Antibody Fv substitutions against a phage gp6-like head-tail connector protein

The target, a phage gp6-like head-tail connector protein from Candidatus Falkowbacteria bacterium: MGTYISQSDVENVFGEDNVLVWSDLDASDSVDATRIATGIATAEEDVENRFRDGDYAIPFSSALSTIKDWCAKLAGLWLYECRPKRDSDTDDEYYAKMREQVDVDIDAYTSGQRRLNLTRADSGSPRAPVVV

The starting antibody Fv: VH: EVQLQESGPSLVKPSQTLSLTCSVTGDSVANQGWSWIRKFPGNKLEYMGYILKPGPIYYHPSLKSRISITRDTSKNQHYLQLSSVTTEDTATYYCANNNFKYWGEGTLVTVSA VL: DIVLTQSPATLSVTPGDSVSLSCRASQSVYRRLHWYQQKSHESPRLLIKYASTRVSGIPSRFSGSGSGTDFTLSINSVETEDFGMYFCQQDYRPPYTFGGGTKLEIK

Backbone model:
């Protein structure tokens, strides 16, 4: 489905019922696979762009559990937060804290406070640069 | 070093379709996502839309009936089409990558009868 | 739509002054607020991403703060090359929007 995560990764974080409801803008009582794929693509590109032109090769050299966790959380948060008819919800604060924690976690790696065990972007590349 | 360059007409008549090309050098257009932004007279910026790396597209709702963003990996370009233009579409049009590190120089498009 | 309101609209200063530019969102955008500079005849230039993270190559006199609805771009000791337009932008919730801008000009 995505480069690093699948629909089931998002469901493992948020539950199948939530993913169904948040994706189903047409009230079809089934998941909208296209909308879920868009959420996954949005989240994966967001994470990649935070690291692009930095210390790590993009695409990431492996789908570490840390990267999958960020992507799964951001994908489900996109599904939750970007619903066009969403009213205020008692869960809004819970999901806002989740988003903040993901952003803080990612910042720790992009700033160099913490390191991922992945191929580096420049001298650590196992291959010659690909030129298009 | 990624570089972006917009090209297309500088003058378009009302009701016509505005077509702009963003040529990408230094990387493949397939390796990341791309955005279109415009700046109106008076320094107002509008985020028009984007295409994500795997293909999904976002369009600004006010433009969604008139806008198309596409890409062509063989030419290493991505494109903006805006149909049924009016004088309100007069702006400088920019292409950028989706993290906004790289921007084209911008191209002024005037819509005038 | 999330409206970003920037103030002041124009800020006249002397080189060496320190200034703060405000951006207020009509609803929380968390940390998904970014700051751009645009000088005359140039493309926009990303300065600060995610409220407070300075982009590589941006001078340390630029800093960002805030979260939720209230954000500030600070410039410590303005230099002559800093004059121009400054925009905030949110990418939390579509449609993604920019603020109206603050013009920083020489007094």
């Amino acid at each position: 489905m995505g480069t690093y995560i699948s629909q089931s990764d998002v469901e493992n974080v948020f539950g199948e019922d939530n993913v169904l409801v948040w994706s189903d803008l047409d009230a079809s009582d089934s998941v909208d696979a296209t909308r879920i794929a868009t959420g996954i693509a949005t989240a994966e590109e967001d994470v990649e762009n935070r690291f692009r032109d930095g210390d790590y090769a993009i695409p990431f050299s492996s789908a570490l559990s840390t990267i999958k966790d960020w992507c799964a959380k951001l994908a489900g948060l996109w599904l939750y937060e970007c619903r066009p008819k969403r009213d205020s919800d008692t869960d809004d604060e819970y999901y806002a804290k989740m988003r903040e924690q993901v952003d803080v976690d990612i910042d720790a790696y992009t700033s160099g406070q913490r390191r991922l065990n992945l191929t580096r972007a420049d001298s650590g590349s196992p291959r010659a640069p690909v030129v298009v | 070093e990624v570089q972006l360059q917009e090209s297309g007409p500088s003058l378009v008549k009302p009701s016509q379709t505005l077509s702009l090309t963003c040529s990408v050098t230094g990387d493949s257009v397939a390796n990341q996502g791309w955005s279109w932004i415009r700046k109106f007279p008076g320094n107002k910026l509008e985020y028009m839309g984007y295409i994500l790396k795997p293909g999904p597209i976002y369009y600004h709702p006010s433009l969604k009936s008139r806008i198309s963003i596409t890409r062509d990996t063989s030419k290493n370009q991505h494109y903006l089409q805006l149909s049924s233009v009016t004088t309100e579409d007069t702006a400088t049009y920019y292409c950028a990558n989706n993290n906004f590190k790289y921007w084209g120089e911008g191209t002024l498009v005037t819509v005038s009868a | 739509d999330i409206v970003l309101t920037q103030s002041p609209a124009t800020l006249s200063v002397t080189p060496g002054d320190s200034v703060s530019l405000s951006c207020r969102a009509s609803q929380s955008v968390y940390r998904r607020l970014h700051w751009y500079q645009q000088k005359s005849h140039e493309s926009p230039r990303l300065l600060i991403k995610y409220a407070s993270t300075r982009v590589s190559g941006i001078p340390s006199r630029f800093s960002g703060s805030g979260s939720g609805t209230d954000f500030t771009l600070s410039i410590n000791s303005v230099e002559t090359e800093d004059f121009g337009m400054y925009f905030c932008q949110q990418d939390y919730r579509p449609p993604y929007t920019f603020g109206g801008g603050t013009k920083l000009e020489i007094k």

The site is largely helical. In the starting model, heavy-chain CDR-H2 lies along target T38, A41, T42, E45 and E48, while CDR-H1 and CDR-H3 meet target E45, N49, R52 and D53. The light chain reaches target D46, R50, E81, C82, A96, R99 and D107. Residues are numbered sequentially along each chain, not by an antibody scheme. All structures and binding outcomes here are computational predictions, not experimental measurements. Each trial modifies the incumbent, the best design so far, and is compared with it.

1. Heavy-chain S28K + N31Q + Y102W, with light-chain Y30W, ranks far worse. Beforehand, heavy-chain Y102 hydrogen-bonds to target D53 and light-chain Y30 rests on target A96; heavy-chain N31 only grazes target R52, and heavy-chain S28 has no stable contact. The variant cannot be placed reliably on the target, and the blame cannot be assigned to any one substitution.

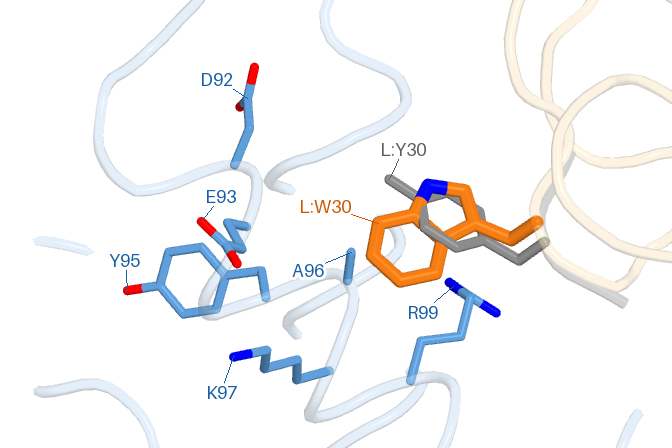
Light-chain Y30W overlaid on the earlier pose near target Y95, A96 and R99, with the old side chain gray, the new one orange and target residues blue. In every panel, a dashed line is a polar contact in that particular model; the discussion ignores those that don't recur across predictions.

2. Heavy-chain L52F brings a large predicted loss. The CDR-H2 leucine sits against target A41, T42 and E45, whereas phenylalanine yields no dependable binding mode. A rigid ring may be too bulky this close to the helix.

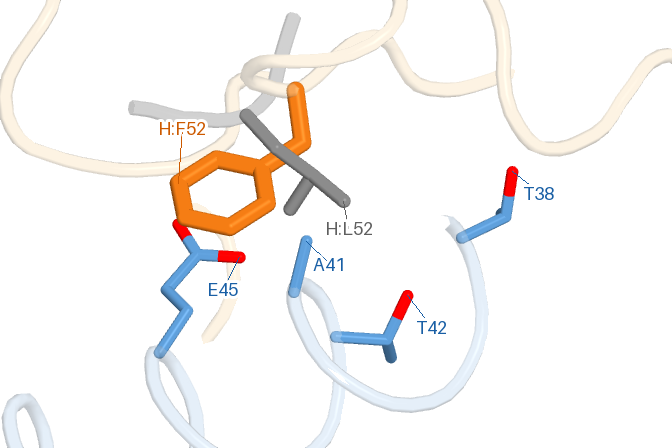
Heavy-chain L52F beside target T38, A41, T42 and E45.

3. Heavy-chain K53R is predicted to be neutral. Arginine reproduces the lysine's backbone hydrogen bond to target E45 and its salt bridge with target E48. Either long, positive side chain appears to serve, and the incumbent keeps lysine.

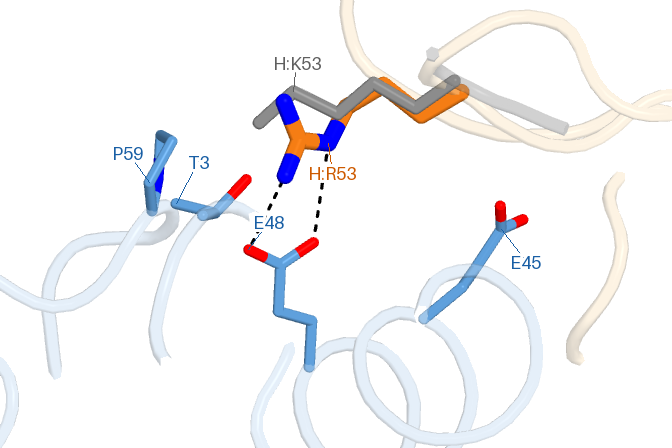
Heavy-chain K53R with target T3, E45, E48 and P59.

4. Heavy-chain P56I ranks better and is carried forward. Both residues contact target T38 from CDR-H2. Elsewhere, light-chain R93 gains packing on target C82, while heavy-chain L52 loses target T42 and E45, and heavy-chain K101 stops packing against target D53. These exchanges do not clearly explain the gain. Isoleucine may offer the helix a better nonpolar surface, or removing proline may let the loop settle differently.

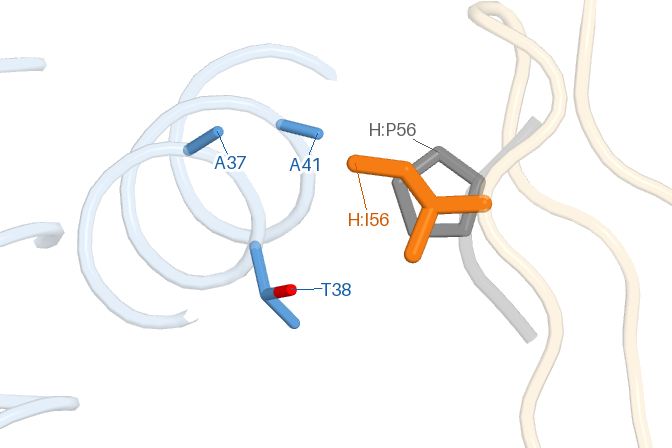
Heavy-chain P56I next to target A37, T38 and A41.

5. With heavy-chain K53E, computed binding goes down sharply. The lysine's salt bridge to target E48 gives way to a model with no trustworthy pose. Glutamate would bring negative charge up to target E45 and E48, so repulsion is the likely cause. Since arginine is tolerated, charge seems to matter more here than exact shape.

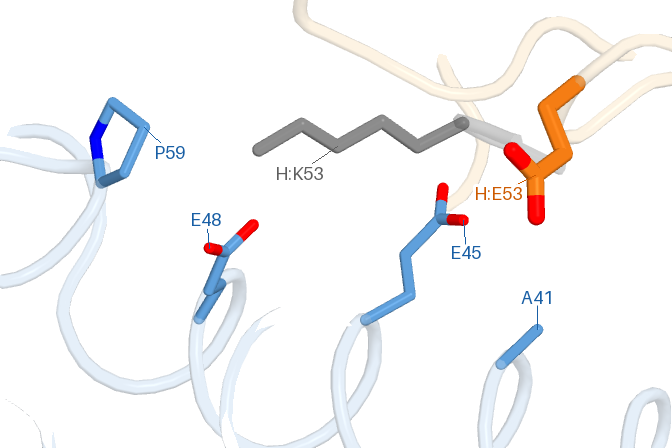
Heavy-chain K53E superimposed on the earlier pose, near target E45 and E48.

6. Heavy-chain N31D + G33Q + L52I, with light-chain R32K, is strongly disfavored by the calculation. The Fv adopts a different pose. Heavy-chain 33 trades its backbone hydrogen bond to target E45 for packing on target P84, heavy-chain 52 moves from target A41 to C82, and heavy-chain 31 loses its faint contact with target R52. Light-chain 32 leaves target D46 to pair with target D89, near the like charge of target R83. Glutamine could crowd the close approach that glycine allows, but no substitution is isolated here.

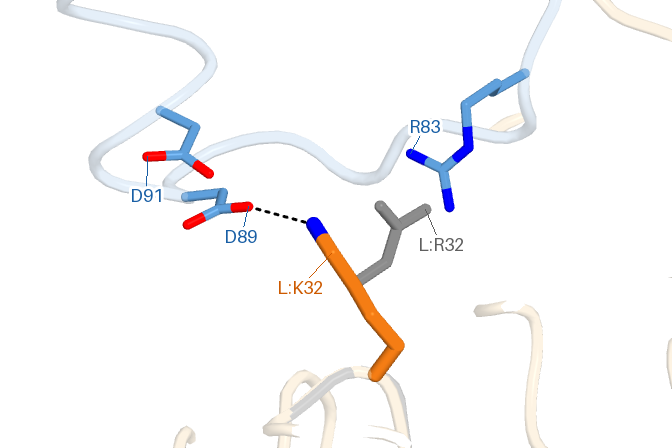
Light-chain R32K, with the old binder laid onto the new pose, near target R83, D89 and D91.

7. Light-chain R93K gives a predicted gain and joins the incumbent. In CDR-L3, the arginine packs against target C82 and hydrogen-bonds to the backbone of target R83 and P84. Lysine keeps C82 but bonds to the backbone of target E81. Its compact amino group may fit better among the carbonyls where this helix ends.

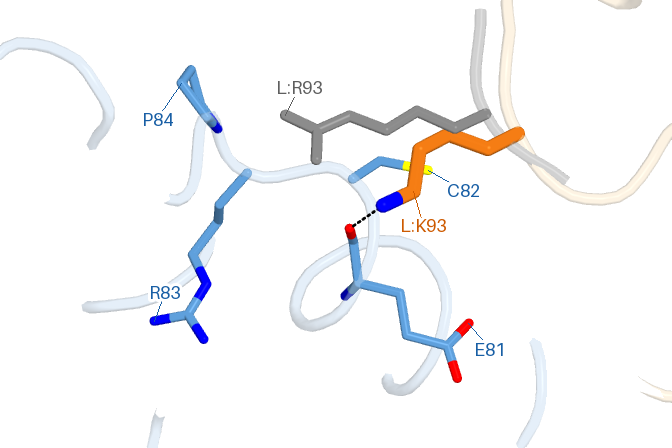
Light-chain R93K with target E81, C82, R83 and P84.

8. Light-chain R32N ranks far worse. The CDR-L1 arginine forms a salt bridge with target D46, although it also lies near the positive target residues R50 and R99. With asparagine, the calculation finds no convincing placement. The short, neutral amide would remove that repulsion but also the salt bridge, which seems to count for more.

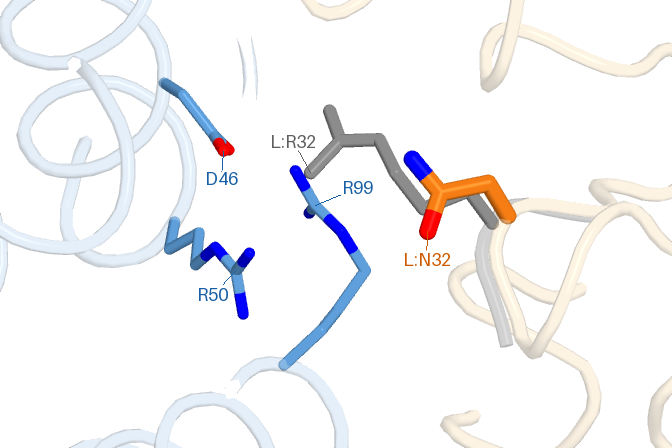
Light-chain R32N set onto the earlier pose, with target D46, R50 and R99.

9. Heavy-chain N99D is predicted to be strongly deleterious. The CDR-H3 asparagine lies against target N49, and aspartate leaves the pose uncertain. The side chains are nearly the same shape, which points to charge: a carboxylate may be costly to bury near target E45 and D46.

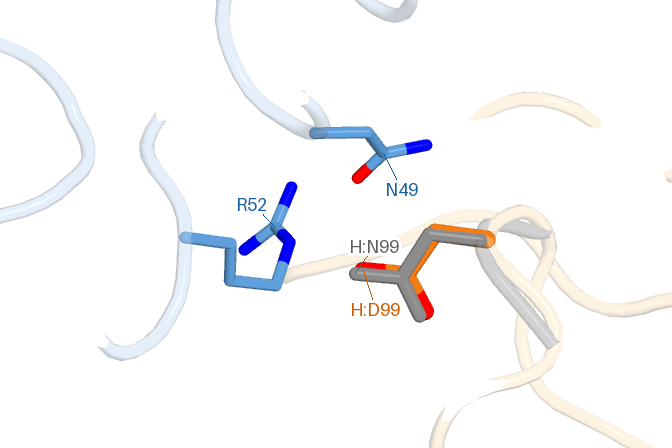
Heavy-chain N99D overlaid on the earlier pose, beside target N49 and R52.

10. Light-chain Y30W, now on its own, lowers computed binding. In the incumbent, this CDR-L1 tyrosine covers target A96, R99 and E100; tryptophan keeps A96 and R99 but loses E100. The larger ring apparently fits this helix less well. It may have contributed in trial 1, though that loss is larger and the background differs.

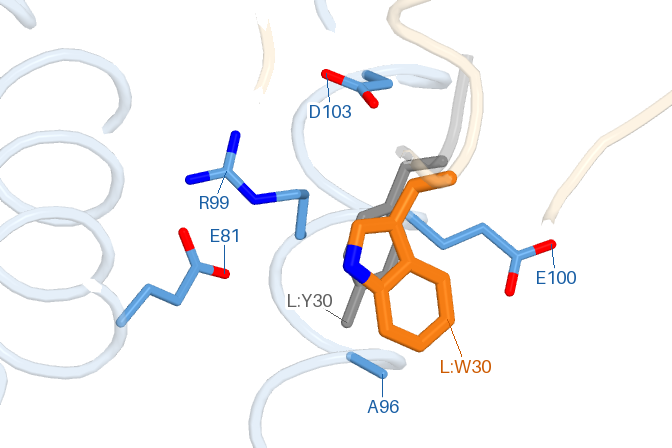
Light-chain Y30W with target E81, A96, R99, E100 and D103.

11. The calculation heavily disfavors heavy-chain I56E. Isoleucine by now contacts both target A37 and T38, while the glutamate variant has no well-defined pose. The methyl groups of alanine and threonine offer a carboxylate little in return for shedding water. With trial 4, this suggests that the position needs a nonpolar side chain.

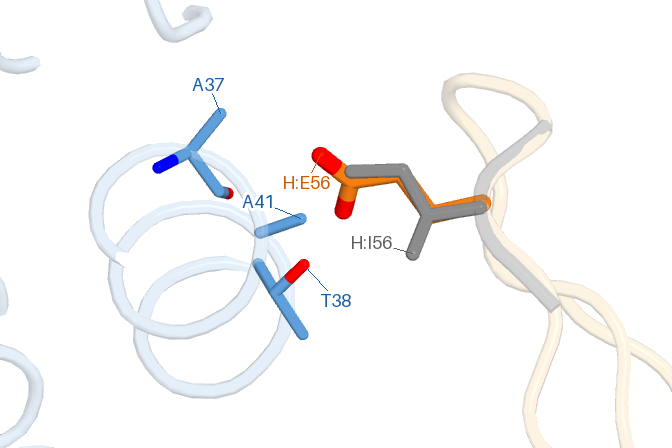
Heavy-chain I56E placed on the earlier pose, near target A37, T38 and A41.

12. Heavy-chain L52I is a predicted loss. Leucine touches target A41, and isoleucine touches target E45 as well, so the contacts alone do not account for the result. Branching nearer the backbone may disturb the fit. With phenylalanine also disfavored, the position seems sensitive to shape as well as hydrophobicity.

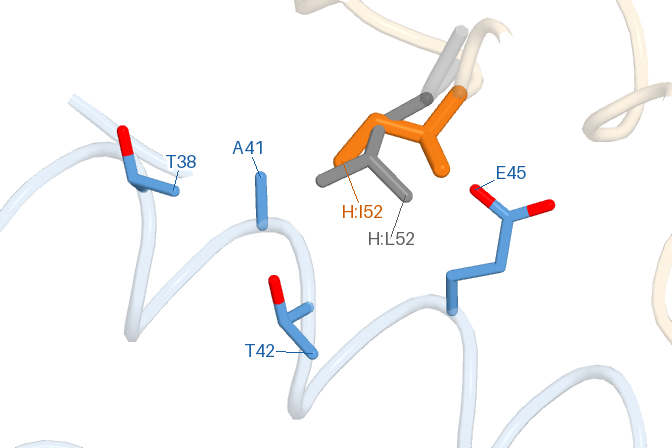
Heavy-chain L52I beside target T38, A41, T42 and E45.

13. Computed binding falls steeply with light-chain R32H. Histidine hydrogen-bonds to target R99, but the arginine's salt bridge to target D46 is gone. Like asparagine, histidine is shorter and mostly uncharged, which supports the inference that reaching D46 with a positive charge outweighs relieving nearby repulsion.

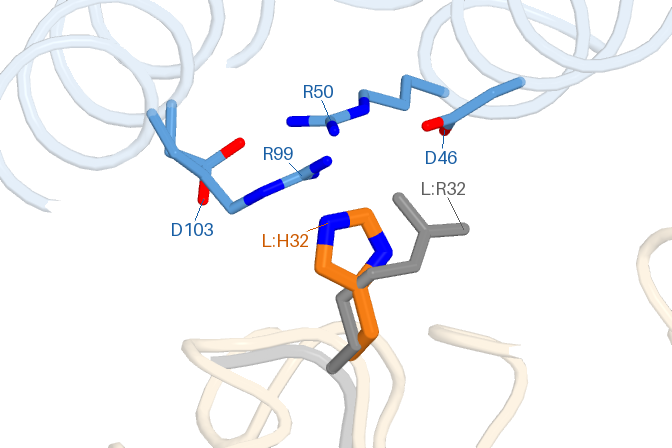
Light-chain R32H among target D46, R50, R99 and D103.

14. Heavy-chain P54I + N99P, with light-chain R31K + Y92L, is predicted to be beneficial and becomes the incumbent. Heavy-chain I54 stays on target A41, while heavy-chain P99 only brushes target N49, where asparagine packs. Light-chain 31 has no persistent contact before or after. Light-chain L92 keeps the tyrosine's packing on target E81 but gives up its hydrogen bond to E81 and its contact with target R99. The pose shifts: light-chain Y30 now hydrogen-bonds to target E81, heavy-chain N31 gains a backbone hydrogen bond to target R52, and heavy-chain K53 packs against target E45, while heavy-chain Y102 loses its bond to target D53. The gain may come from this resettling, and belongs to the set as a whole.

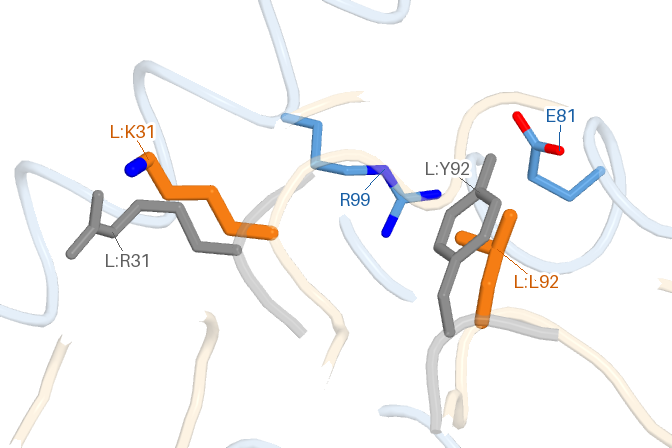
Light-chain Y92L + R31K, with target E81 and R99.

15. Light-chain L92K ranks far worse. Lysine retains the CDR-L3 leucine's packing on target E81 and adds a salt bridge to it. Heavy-chain P99 packs on target N49 and heavy-chain Y102 regains target D53, but heavy-chain I56 loses target A37 and light-chain P94 loses target W78. The salt bridge may not repay the lost nonpolar packing or the cost of another positive charge near target R99, though the contacts leave the size of the drop unexplained.

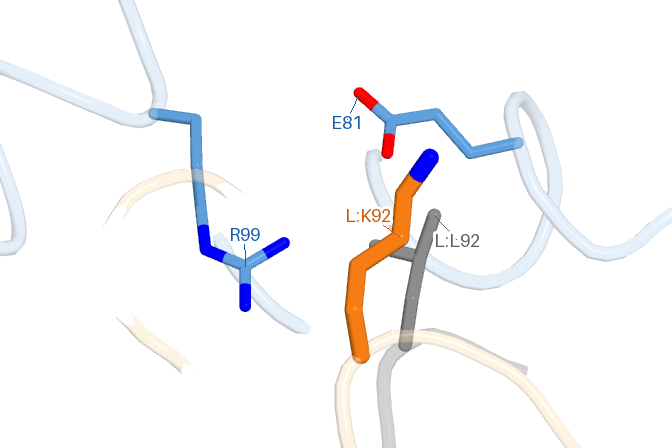
Light-chain L92K with target E81 and R99.

The best design overall comes from trial 14: VH: EVQLQESGPSLVKPSQTLSLTCSVTGDSVANQGWSWIRKFPGNKLEYMGYILKIGIIYYHPSLKSRISITRDTSKNQHYLQLSSVTTEDTATYYCANNPFKYWGEGTLVTVSA VL: DIVLTQSPATLSVTPGDSVSLSCRASQSVYKRLHWYQQKSHESPRLLIKYASTRVSGIPSRFSGSGSGTDFTLSINSVETEDFGMYFCQQDLKPPYTFGGGTKLEIK

It carries heavy-chain P54I + P56I + N99P and light-chain R31K + Y92L + R93K. It ranks far better than the start, and its interface is predicted with confidence.

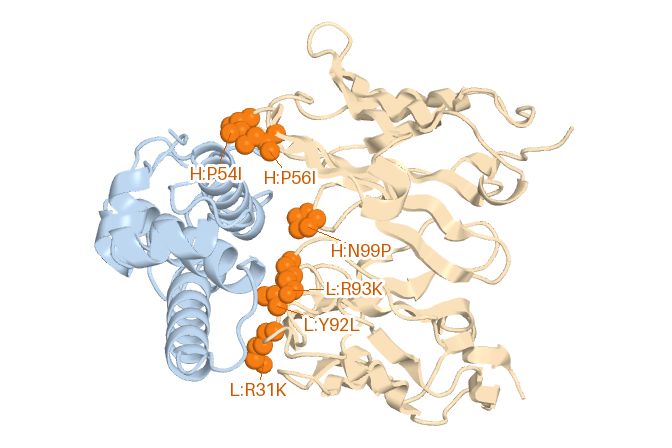
The final complex, with the target pale blue, the binder pale orange and the side chains that differ from the start as orange spheres.

The predictions favor nonpolar CDR-H2 side chains along target A37, T38 and A41: leucine at heavy-chain 52 and isoleucine at 56, with isoleucine at 54 supported only as part of a set. They favor long, positive side chains facing the target's acids, with lysine or arginine at heavy-chain 53 for E48 and arginine at light-chain 32 for D46. The best model also keeps backbone hydrogen bonds from heavy-chain G33 and K53 to target E45, and a salt bridge from heavy-chain K101 to target D53.

Around target E81, the calculation prefers tyrosine to tryptophan at light-chain 30, leucine to lysine at 92, and lysine to arginine at 93, with light-chain P94 resting on target W78. It disfavors acidic residues at heavy-chain 53, 56 and 99, phenylalanine or isoleucine at heavy-chain 52, and shorter, uncharged residues at light-chain 32. An added salt bridge or hydrogen bond does not by itself bring a predicted gain at this site.